# Fitting a nanobody to a rhodanese-like domain

A protein surface that mixes greasy side chains, charges and exposed backbone poses an awkward problem: a binder has to cover the hydrocarbon while compensating polar groups for the water they lose. Here that surface belonged to a bacterial rhodanese-like domain-containing protein, and the binder was a nanobody. All structures and outcomes were computed, and none was confirmed by experiment.

Target: MAETISRQELQEAISAGDVIVVETLRAEHFQQGHLPGAIHIQYEAIADRAGELLPDKDAQIVTYCSNTACRNCEIAANQLAAMGYTNVRKYAEGKQDWEEAGLPLEVPAAVKEATR

Starting nanobody: DVQLVESGGGLVQAGGSLRLSCAASGFTISTSAMYWGRQAPGKGREWVSGIYSGSGYTAYASSVKGRFTISRDNAKNTLYLQMNNLKPEDTALYYCARAAYDLEEGEDRLYWGQGTQVTVSS

The predicted pose of the binder on its target:
Amino acid sequence: MAETISRQELQEAISAGDVIVVETLRAEHFQQGHLPGAIHIQYEAIADRAGELLPDKDAQIVTYCSNTACRNCEIAANQLAAMGYTNVRKYAEGKQDWEEAGLPLEVPAAVKEATR
Amino acid sequence: DVQLVESGGGLVQAGGSLRLSCAASGFTISTSAMYWGRQAPGKGREWVSGIYSGSGYTAYASSVKGRFTISRDNAKNTLYLQMNNLKPEDTALYYCARAAYDLEEGEDRLYWGQGTQVTVSS
């Protein structure tokens, strides 16, 4: 059901500013590192959170998770499509593929690491 | 300490323009998804526009598309909303927001500023 996007195409879309990237894994995985610019919405939370974080239903959206054995990104993409999002694809090879290609991950700032 | 401070609101006649600013401190604006929302008297807050980190993707509510432009100046750590061809229906308290990972919720949440009033007279 969900269409896919390749790593190369995703890199191009990120560089061009053409896509919103969504990590669908649990918090600890996101905290360990996520694709550049990704926002975090666990696949179970899509129904509750997408309206707030992805208010434009015509936006180009890519969901991803760990690797080809992980179904989170497909579940998330299908839920988004059922909610009326019109341009959703999954990056099925996921974070593992990104890392194996030598591409950088971002680590989110602590909510307020604060300090001075 | 994270802060978002909106400014640039005011009274303007229909057809006019305003540029809102959202000065951010305590984080680097380019690393977060940023949003504008607004709340008219007696109504709930509605989203207006967003700009996403990394990709720089911009999005707009249908009611403002073509009239409003979201942008950011990374050197000044400031988010902007250029509002053109303003209508009385645009009258609202305008807020900016940051999407940030919330440790207690275990996912991204929106954090809003205090707002700046825009009043459009006919």

Numbering runs sequentially along each chain, without an antibody scheme. Every replacement was made in the binder's running best, within its three binding loops, CDR1 to CDR3.

## CDR2 and the target's exposed backbone

The first step combined tyrosine 52 to alanine, tyrosine 57 to asparagine and leucine 110 to glycine. Tyr52 had touched target Ile20 and Ile39 and hydrogen-bonded to the backbone of target Leu53. Tyr57 had covered target Gly17 to Ile20 and Ala59, while Leu110 had met target Glu52 and Leu53. Given these replacements, the nanobody was predicted to bind far worse. No reliable pose emerged, plausibly because three large side chains vanished together.

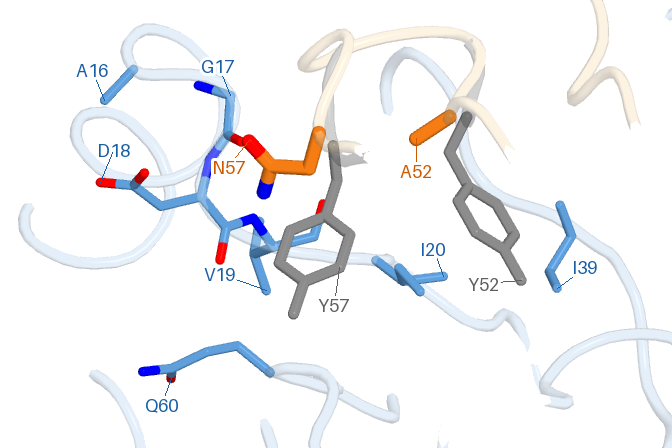
Tyrosine 52 to alanine and tyrosine 57 to asparagine, overlaid on the earlier pose near target Ile20 and Ile39, with old side chains gray, new ones orange and target residues blue. Each close-up shows one of several predicted models, with close polar atoms joined by dashes; the description keeps to bonds found in a majority of the models.

Serine 55 to glycine changed a residue that hydrogen-bonded to the backbone of target Gly17 and Val19. Once it was made, modelled binding loosened. Gly55 kept no stable contact, so the lost bonds probably mattered in this setting.

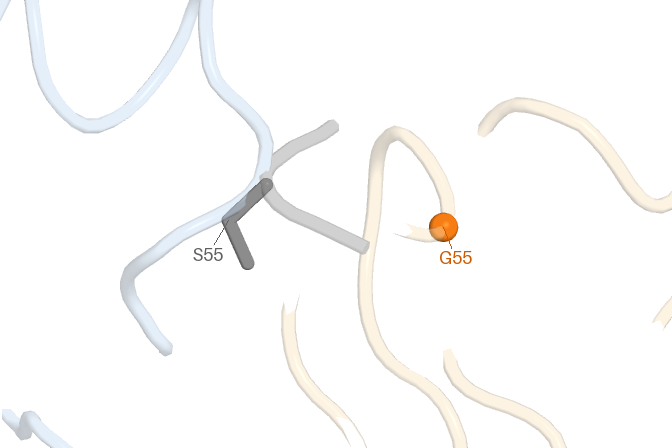
Serine 55 to glycine, with the old binder overlaid on the new pose.

Tyrosine 52 to asparagine removed the ring lying against target Ile20 and Ile39. Here, predicted binding got far worse. Asn52 bonded to the backbone of target Gly17 instead of Leu53, apparently a poor exchange for covering two isoleucines.

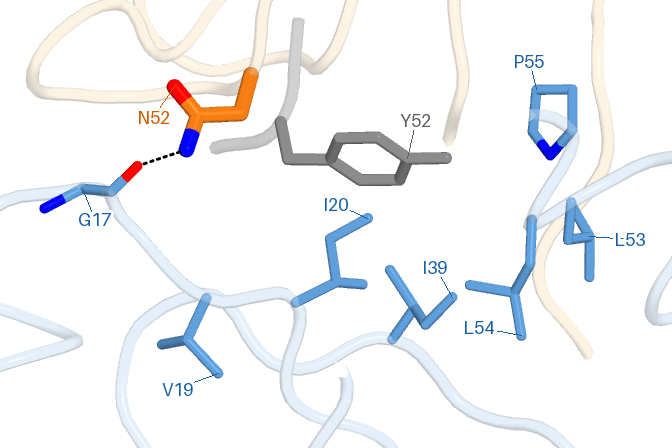
Tyrosine 52 to asparagine, near target Gly17, Ile20, Ile39 and Leu53.

Serine 53 to alanine deleted a hydroxyl bonded to the backbone of target Gly37. Following this step, the target was predicted to be bound better, and Ala53 was carried forward. It only grazed Gly37, but binder Tyr57 and Gly106 gained hydrogen bonds to target Gln60 and His40, respectively. Perhaps the serine's bond had not repaid the cost of shedding water.

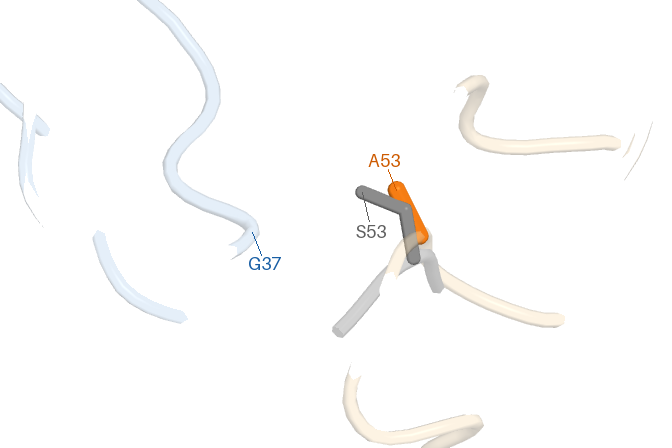
Serine 53 to alanine, beside target Gly37.

## Aromatic contacts across the loops

Next came phenylalanine 27 to tyrosine, tyrosine 35 to threonine and arginine 98 to histidine. Phe27 had touched target Glu113, Arg98 had formed a salt bridge with it, and Tyr35 had rested on target Leu53 and Pro55. With these replacements, the nanobody was expected to bind worse. Tyr27 met target Ala110, while Thr35 and His98 held no lasting contacts. Losing either the ring or the bridge could explain the decline.

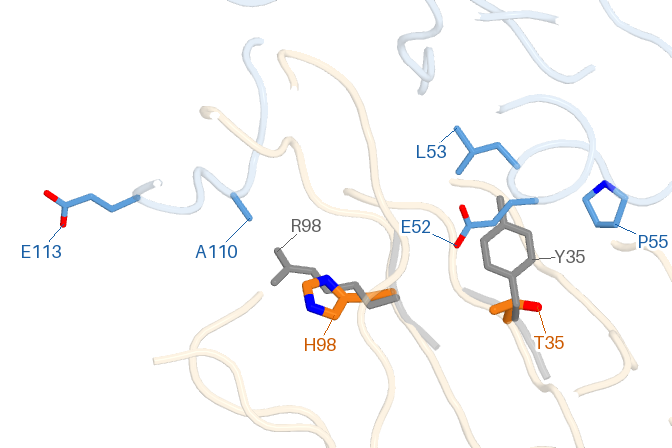
Tyrosine 35 to threonine and arginine 98 to histidine, near target Leu53, Pro55 and Glu113.

Tyrosine 57 to phenylalanine removed just the hydroxyl from a residue bonded to the backbone of target Gln60. Once it was gone, computed binding was far weaker. The ring still touched target Gly17, Asp18, Ile20 and Ala59 but lost Val19 and Gln60, suggesting that the hydroxyl had anchored it.

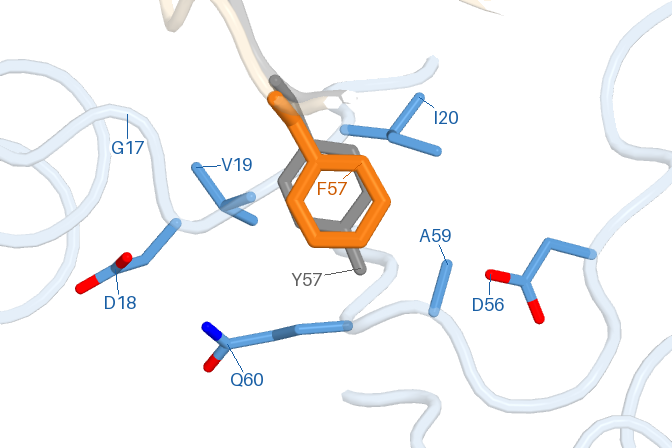
Tyrosine 57 to phenylalanine, near target Val19, Ile20 and Gln60.

Tyrosine 101 to tryptophan enlarged a ring that touched target Ala27, Gln31 and Ala110. Predicted binding stayed about where it was, and the replacement was not kept. Trp101 additionally reached target Phe30, His40, Pro108 and Val111, but contacts lost by binder Gly106, Arg109 and Leu110 may have offset that.

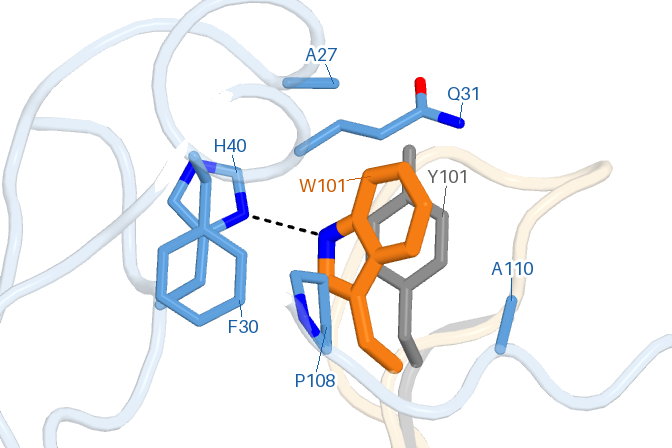
Tyrosine 101 to tryptophan, near target Phe30, His40 and Pro108.

Tyrosine 101 to tryptophan then returned with isoleucine 29 to valine and tyrosine 35 to phenylalanine. Ile29 had no regular partner, whereas Tyr35 had bonded to the backbone of target Leu53. Following this step, predicted binding beat the running best, and all three were kept. Phe35 lost the bond but stayed against target Leu53 and Pro55, Trp101 touched target Ala27, Phe30, His40 and Pro108, and Val29 remained unengaged. Tryptophan alone had been neutral, so the other replacements or the combination probably mattered.

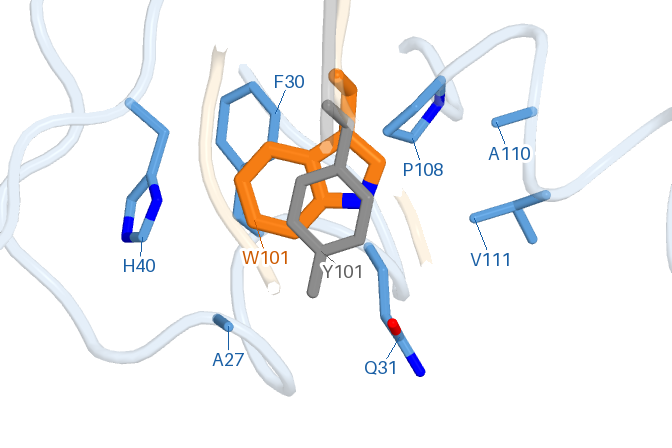
Tyrosine 101 to tryptophan, near target Ala27, Phe30 and His40.

The next step joined serine 32 to valine, phenylalanine 35 to tyrosine and serine 55 to glycine. Ser32 had no steady partner, Phe35 lay on target Leu53 and Pro55, and Ser55 by now bonded to the backbone of target Ile14 and Ser15. So altered, the nanobody was predicted to bind worse. Tyr35 regained its backbone bond, Gly55 lost the serine's, and Val32 found no partner. These contacts did not single out a cause.

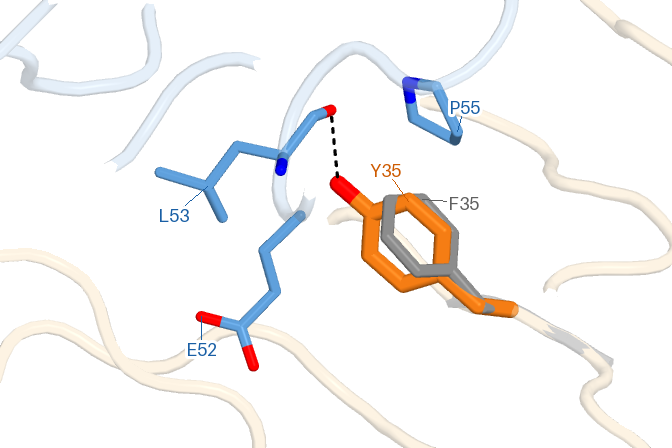
Phenylalanine 35 to tyrosine, beside target Glu52, Leu53 and Pro55.

Serine 55 to glycine was then tried alone, giving up the same bonds. Once changed, the modelled nanobody bound about as before, and the running best stood. Gly55 merely skimmed target Ile14 to Gly17. The serine seemed dispensable in this background, pointing to Val32, Tyr35 or the combination for the preceding loss.

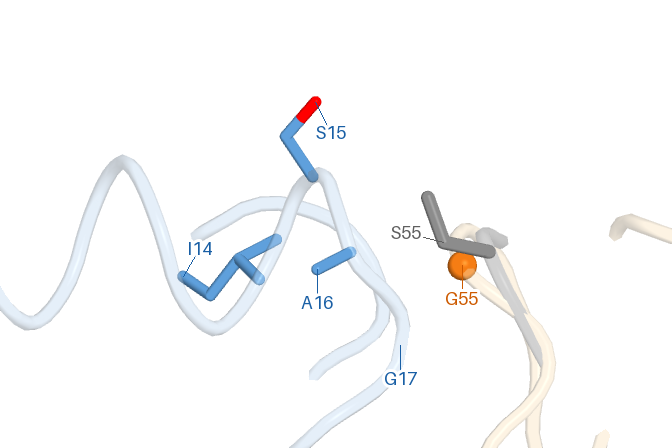
Serine 55 to glycine, beside target Ile14 to Gly17.

## CDR3 along the Arg49 helix

Glycine 56 to isoleucine came with aspartate 108 to serine and arginine 109 to glutamate. Gly56 had brushed target Gly17, Asp108 had bonded to target His40 and Arg49, and Arg109 had sat near that arginine's like charge. For this trio, predicted binding got far worse. Glu109 formed a salt bridge with target Arg49 and Ser108 kept the aspartate's partners, but binder Tyr52 and Tyr57 lost some packing. Ile56, itself hardly touching the target, may have distorted CDR2.

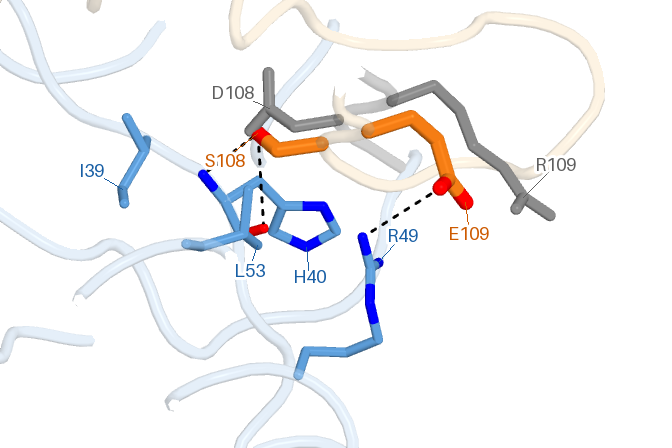
Aspartate 108 to serine and arginine 109 to glutamate, near target His40 and Arg49.

Leucine 110 to asparagine put an amide where hydrocarbon had leaned on target Glu52. Following it, the target was expected to be bound far worse than by the running best. No dependable pose was found, so the reason is uncertain, though leucine may have supported the loop's shape.

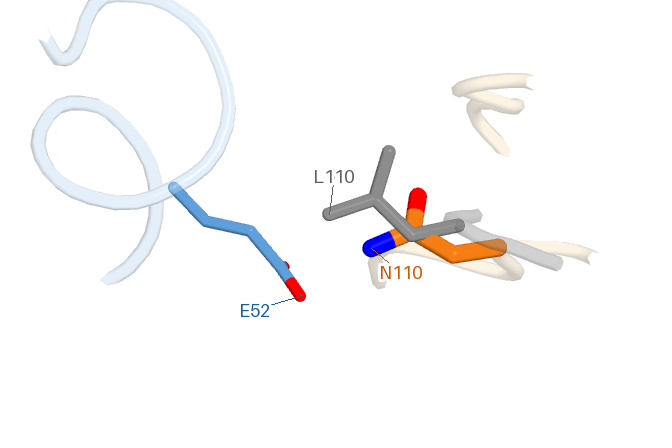
Leucine 110 to asparagine, overlaid on the earlier pose beside target Glu52.

## Around the target's Ile20 and Ile39 strands

Alanine 53 to tyrosine added a ring where a methyl had grazed target Gly37. Given this replacement, the nanobody was predicted to bind worse. Tyr53 pressed against Gly37 and bonded to the backbone of target Ala38, so its contacts did not explain the loss.

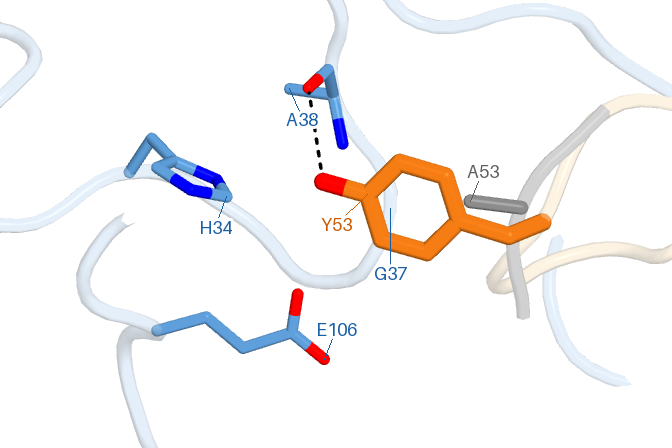
Alanine 53 to tyrosine, near target His34, Gly37 and Ala38.

Tyrosine 52 to histidine, serine 55 to methionine and tyrosine 57 to histidine changed both rings on target Ile20 and the serine bonded to target Ile14 and Ser15. Once they were in place, computed binding was far looser, with no trustworthy pose. The smaller, more polar histidines probably could not match the tyrosines' reach.

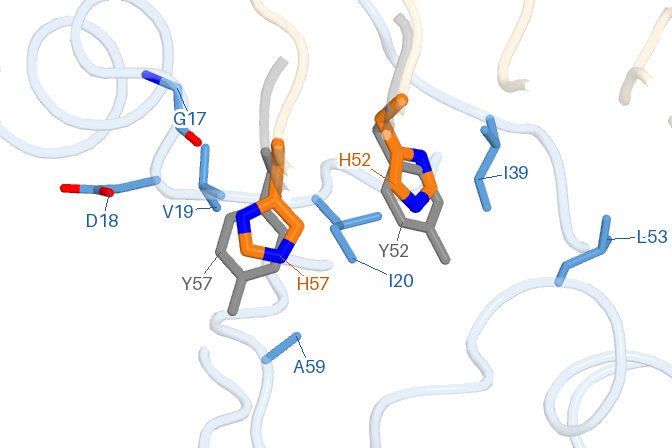
Tyrosines 52 and 57 to histidine, near target Val19, Ile20 and Ile39.

Serine 55 to glycine reappeared with alanine 99 to valine and aspartate 108 to histidine. Ser55 still held its backbone bonds, Ala99 brushed target Leu53, and Asp108 contacted target His40, Arg49 and Leu53. Following this step, predicted binding improved, and all three entered the running best. His108 kept the aspartate's hydrogen bonds and added packing against target Phe30, Ile39 and His40, while Gly55 and Val99 made only glancing contact. Binder Lys65 also gained a salt bridge to target Asp56. The histidine was a plausible contributor, but no variant isolated it.

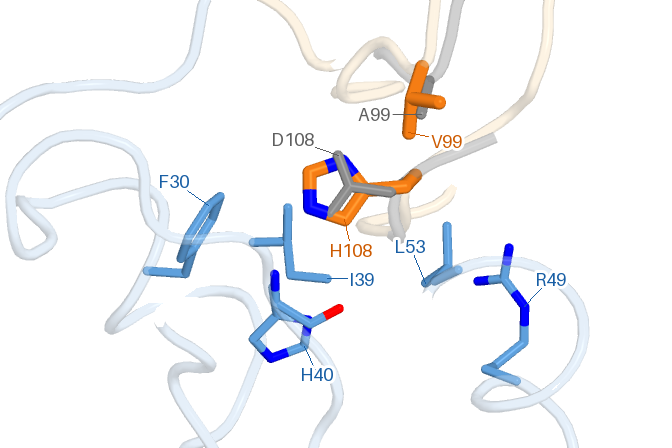
Aspartate 108 to histidine and alanine 99 to valine, near target Phe30, Ile39, His40 and Leu53.

## The target's tail and Gly17 loop

Threonine 31 to phenylalanine, glycine 56 to glutamate and aspartate 102 to tyrosine altered the periphery. Thr31 had skimmed target Ala109, Gly56 had skimmed target Gly17, and Asp102 had no firm partner. With these replacements, the nanobody was expected to bind worse. Tyr102 reached target Val111, Glu113 and Ala114, while Phe31 and Glu56 gained nothing. Losses elsewhere, including binder Lys65's salt bridge, may have outweighed the tail contacts.

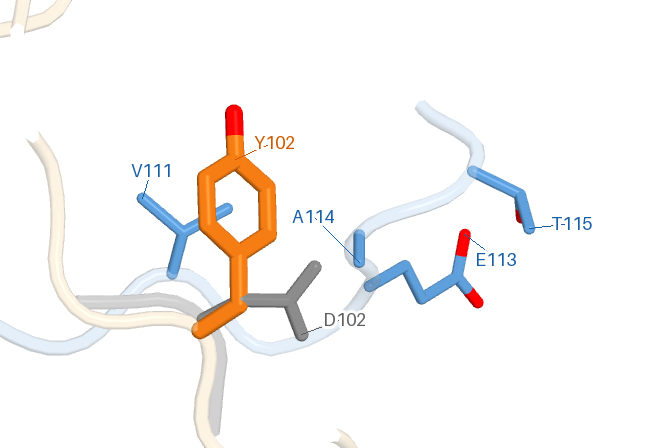
Aspartate 102 to tyrosine, near target Val111, Glu113 and Ala114.

Tyrosine 52 to leucine came with aspartate 102 to phenylalanine and tyrosine 111 to valine. Tyr52 had spanned target Ile20, Ile39 and Leu53, Asp102 was unengaged, and binder Tyr111 had touched target Val111. Once these were made, modelled binding was far weaker. The pose shifted, with Leu52 on target Asp18 to Ile20, Phe102 on target Val111 and the new valine disengaged. Binder Tyr57 lost much of its packing, perhaps because it relied on Tyr52 for positioning.

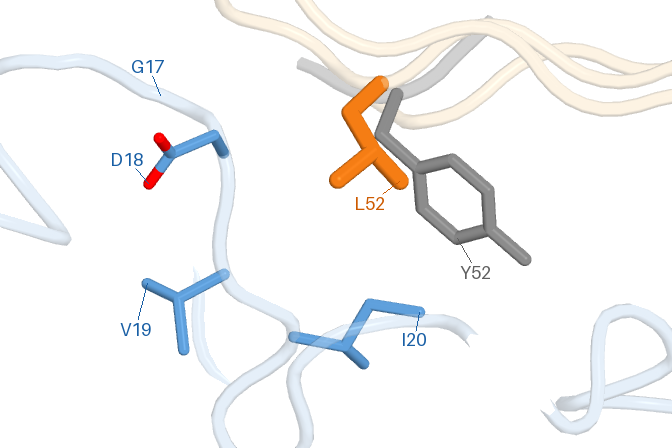
Tyrosine 52 to leucine near target Gly17 to Ile20, with the old binder overlaid on the new pose.

Another step combined tyrosine 57 to glutamine, alanine 59 to serine and glycine 106 to lysine. Tyr57 had linked the target's Gly17 loop to Gln60, binder Ala59 had touched target Asp56, and Gly106 had brushed target Ala27, Gln31 and His40. Here, predicted binding got worse. Gln57 bonded to the backbone of target Gly17 and Ile20 but lost target Ala59 and Gln60. Ser59 kept the alanine's contact, Lys106 remained marginal, and binder Lys65's bridge disappeared. Glutamine probably replaced only part of the ring's work.

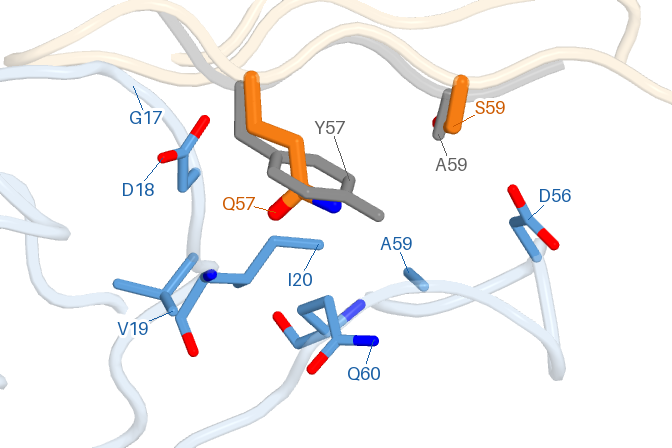
Tyrosine 57 to glutamine and alanine 59 to serine, near target Ile20, Asp56 and Gln60.

## The whole interface

The overall best carried Val29, Phe35, Ala53, Gly55, Val99, Trp101 and His108. It had a confidently modelled interface and was predicted to bind far better than the start.

Final nanobody: DVQLVESGGGLVQAGGSLRLSCAASGFTVSTSAMFWGRQAPGKGREWVSGIYAGGGYTAYASSVKGRFTISRDNAKNTLYLQMNNLKPEDTALYYCARVAWDLEEGEHRLYWGQGTQVTVSS

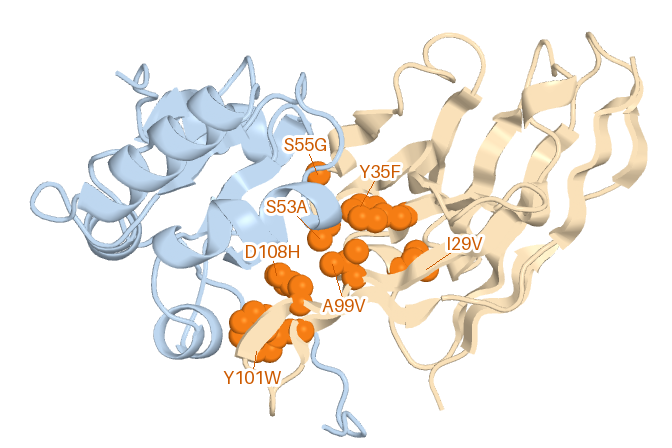
The final complex, with the target pale blue, the binder pale orange and changed side chains as orange spheres.

The predictions favored tyrosine at binder positions 52 and 57, where rings covered the patch around target Ile20 and hydroxyls could reach exposed backbone. They also favored leucine at 110, and alanine over serine or tyrosine at 53. Phe35 on target Pro55, and Trp101 and His108 around target Phe30 and His40, suited the site, though each advanced only in combination. Binder Lys65 and Glu107 supplied salt bridges to target Asp56 and Arg49.

The changes to avoid, by these predictions, were replacing either tyrosine, making position 110 polar, and adding bulk at 53 or possibly 56. A new salt bridge or extra tail contacts did not rescue variants that lost packing around the tyrosines.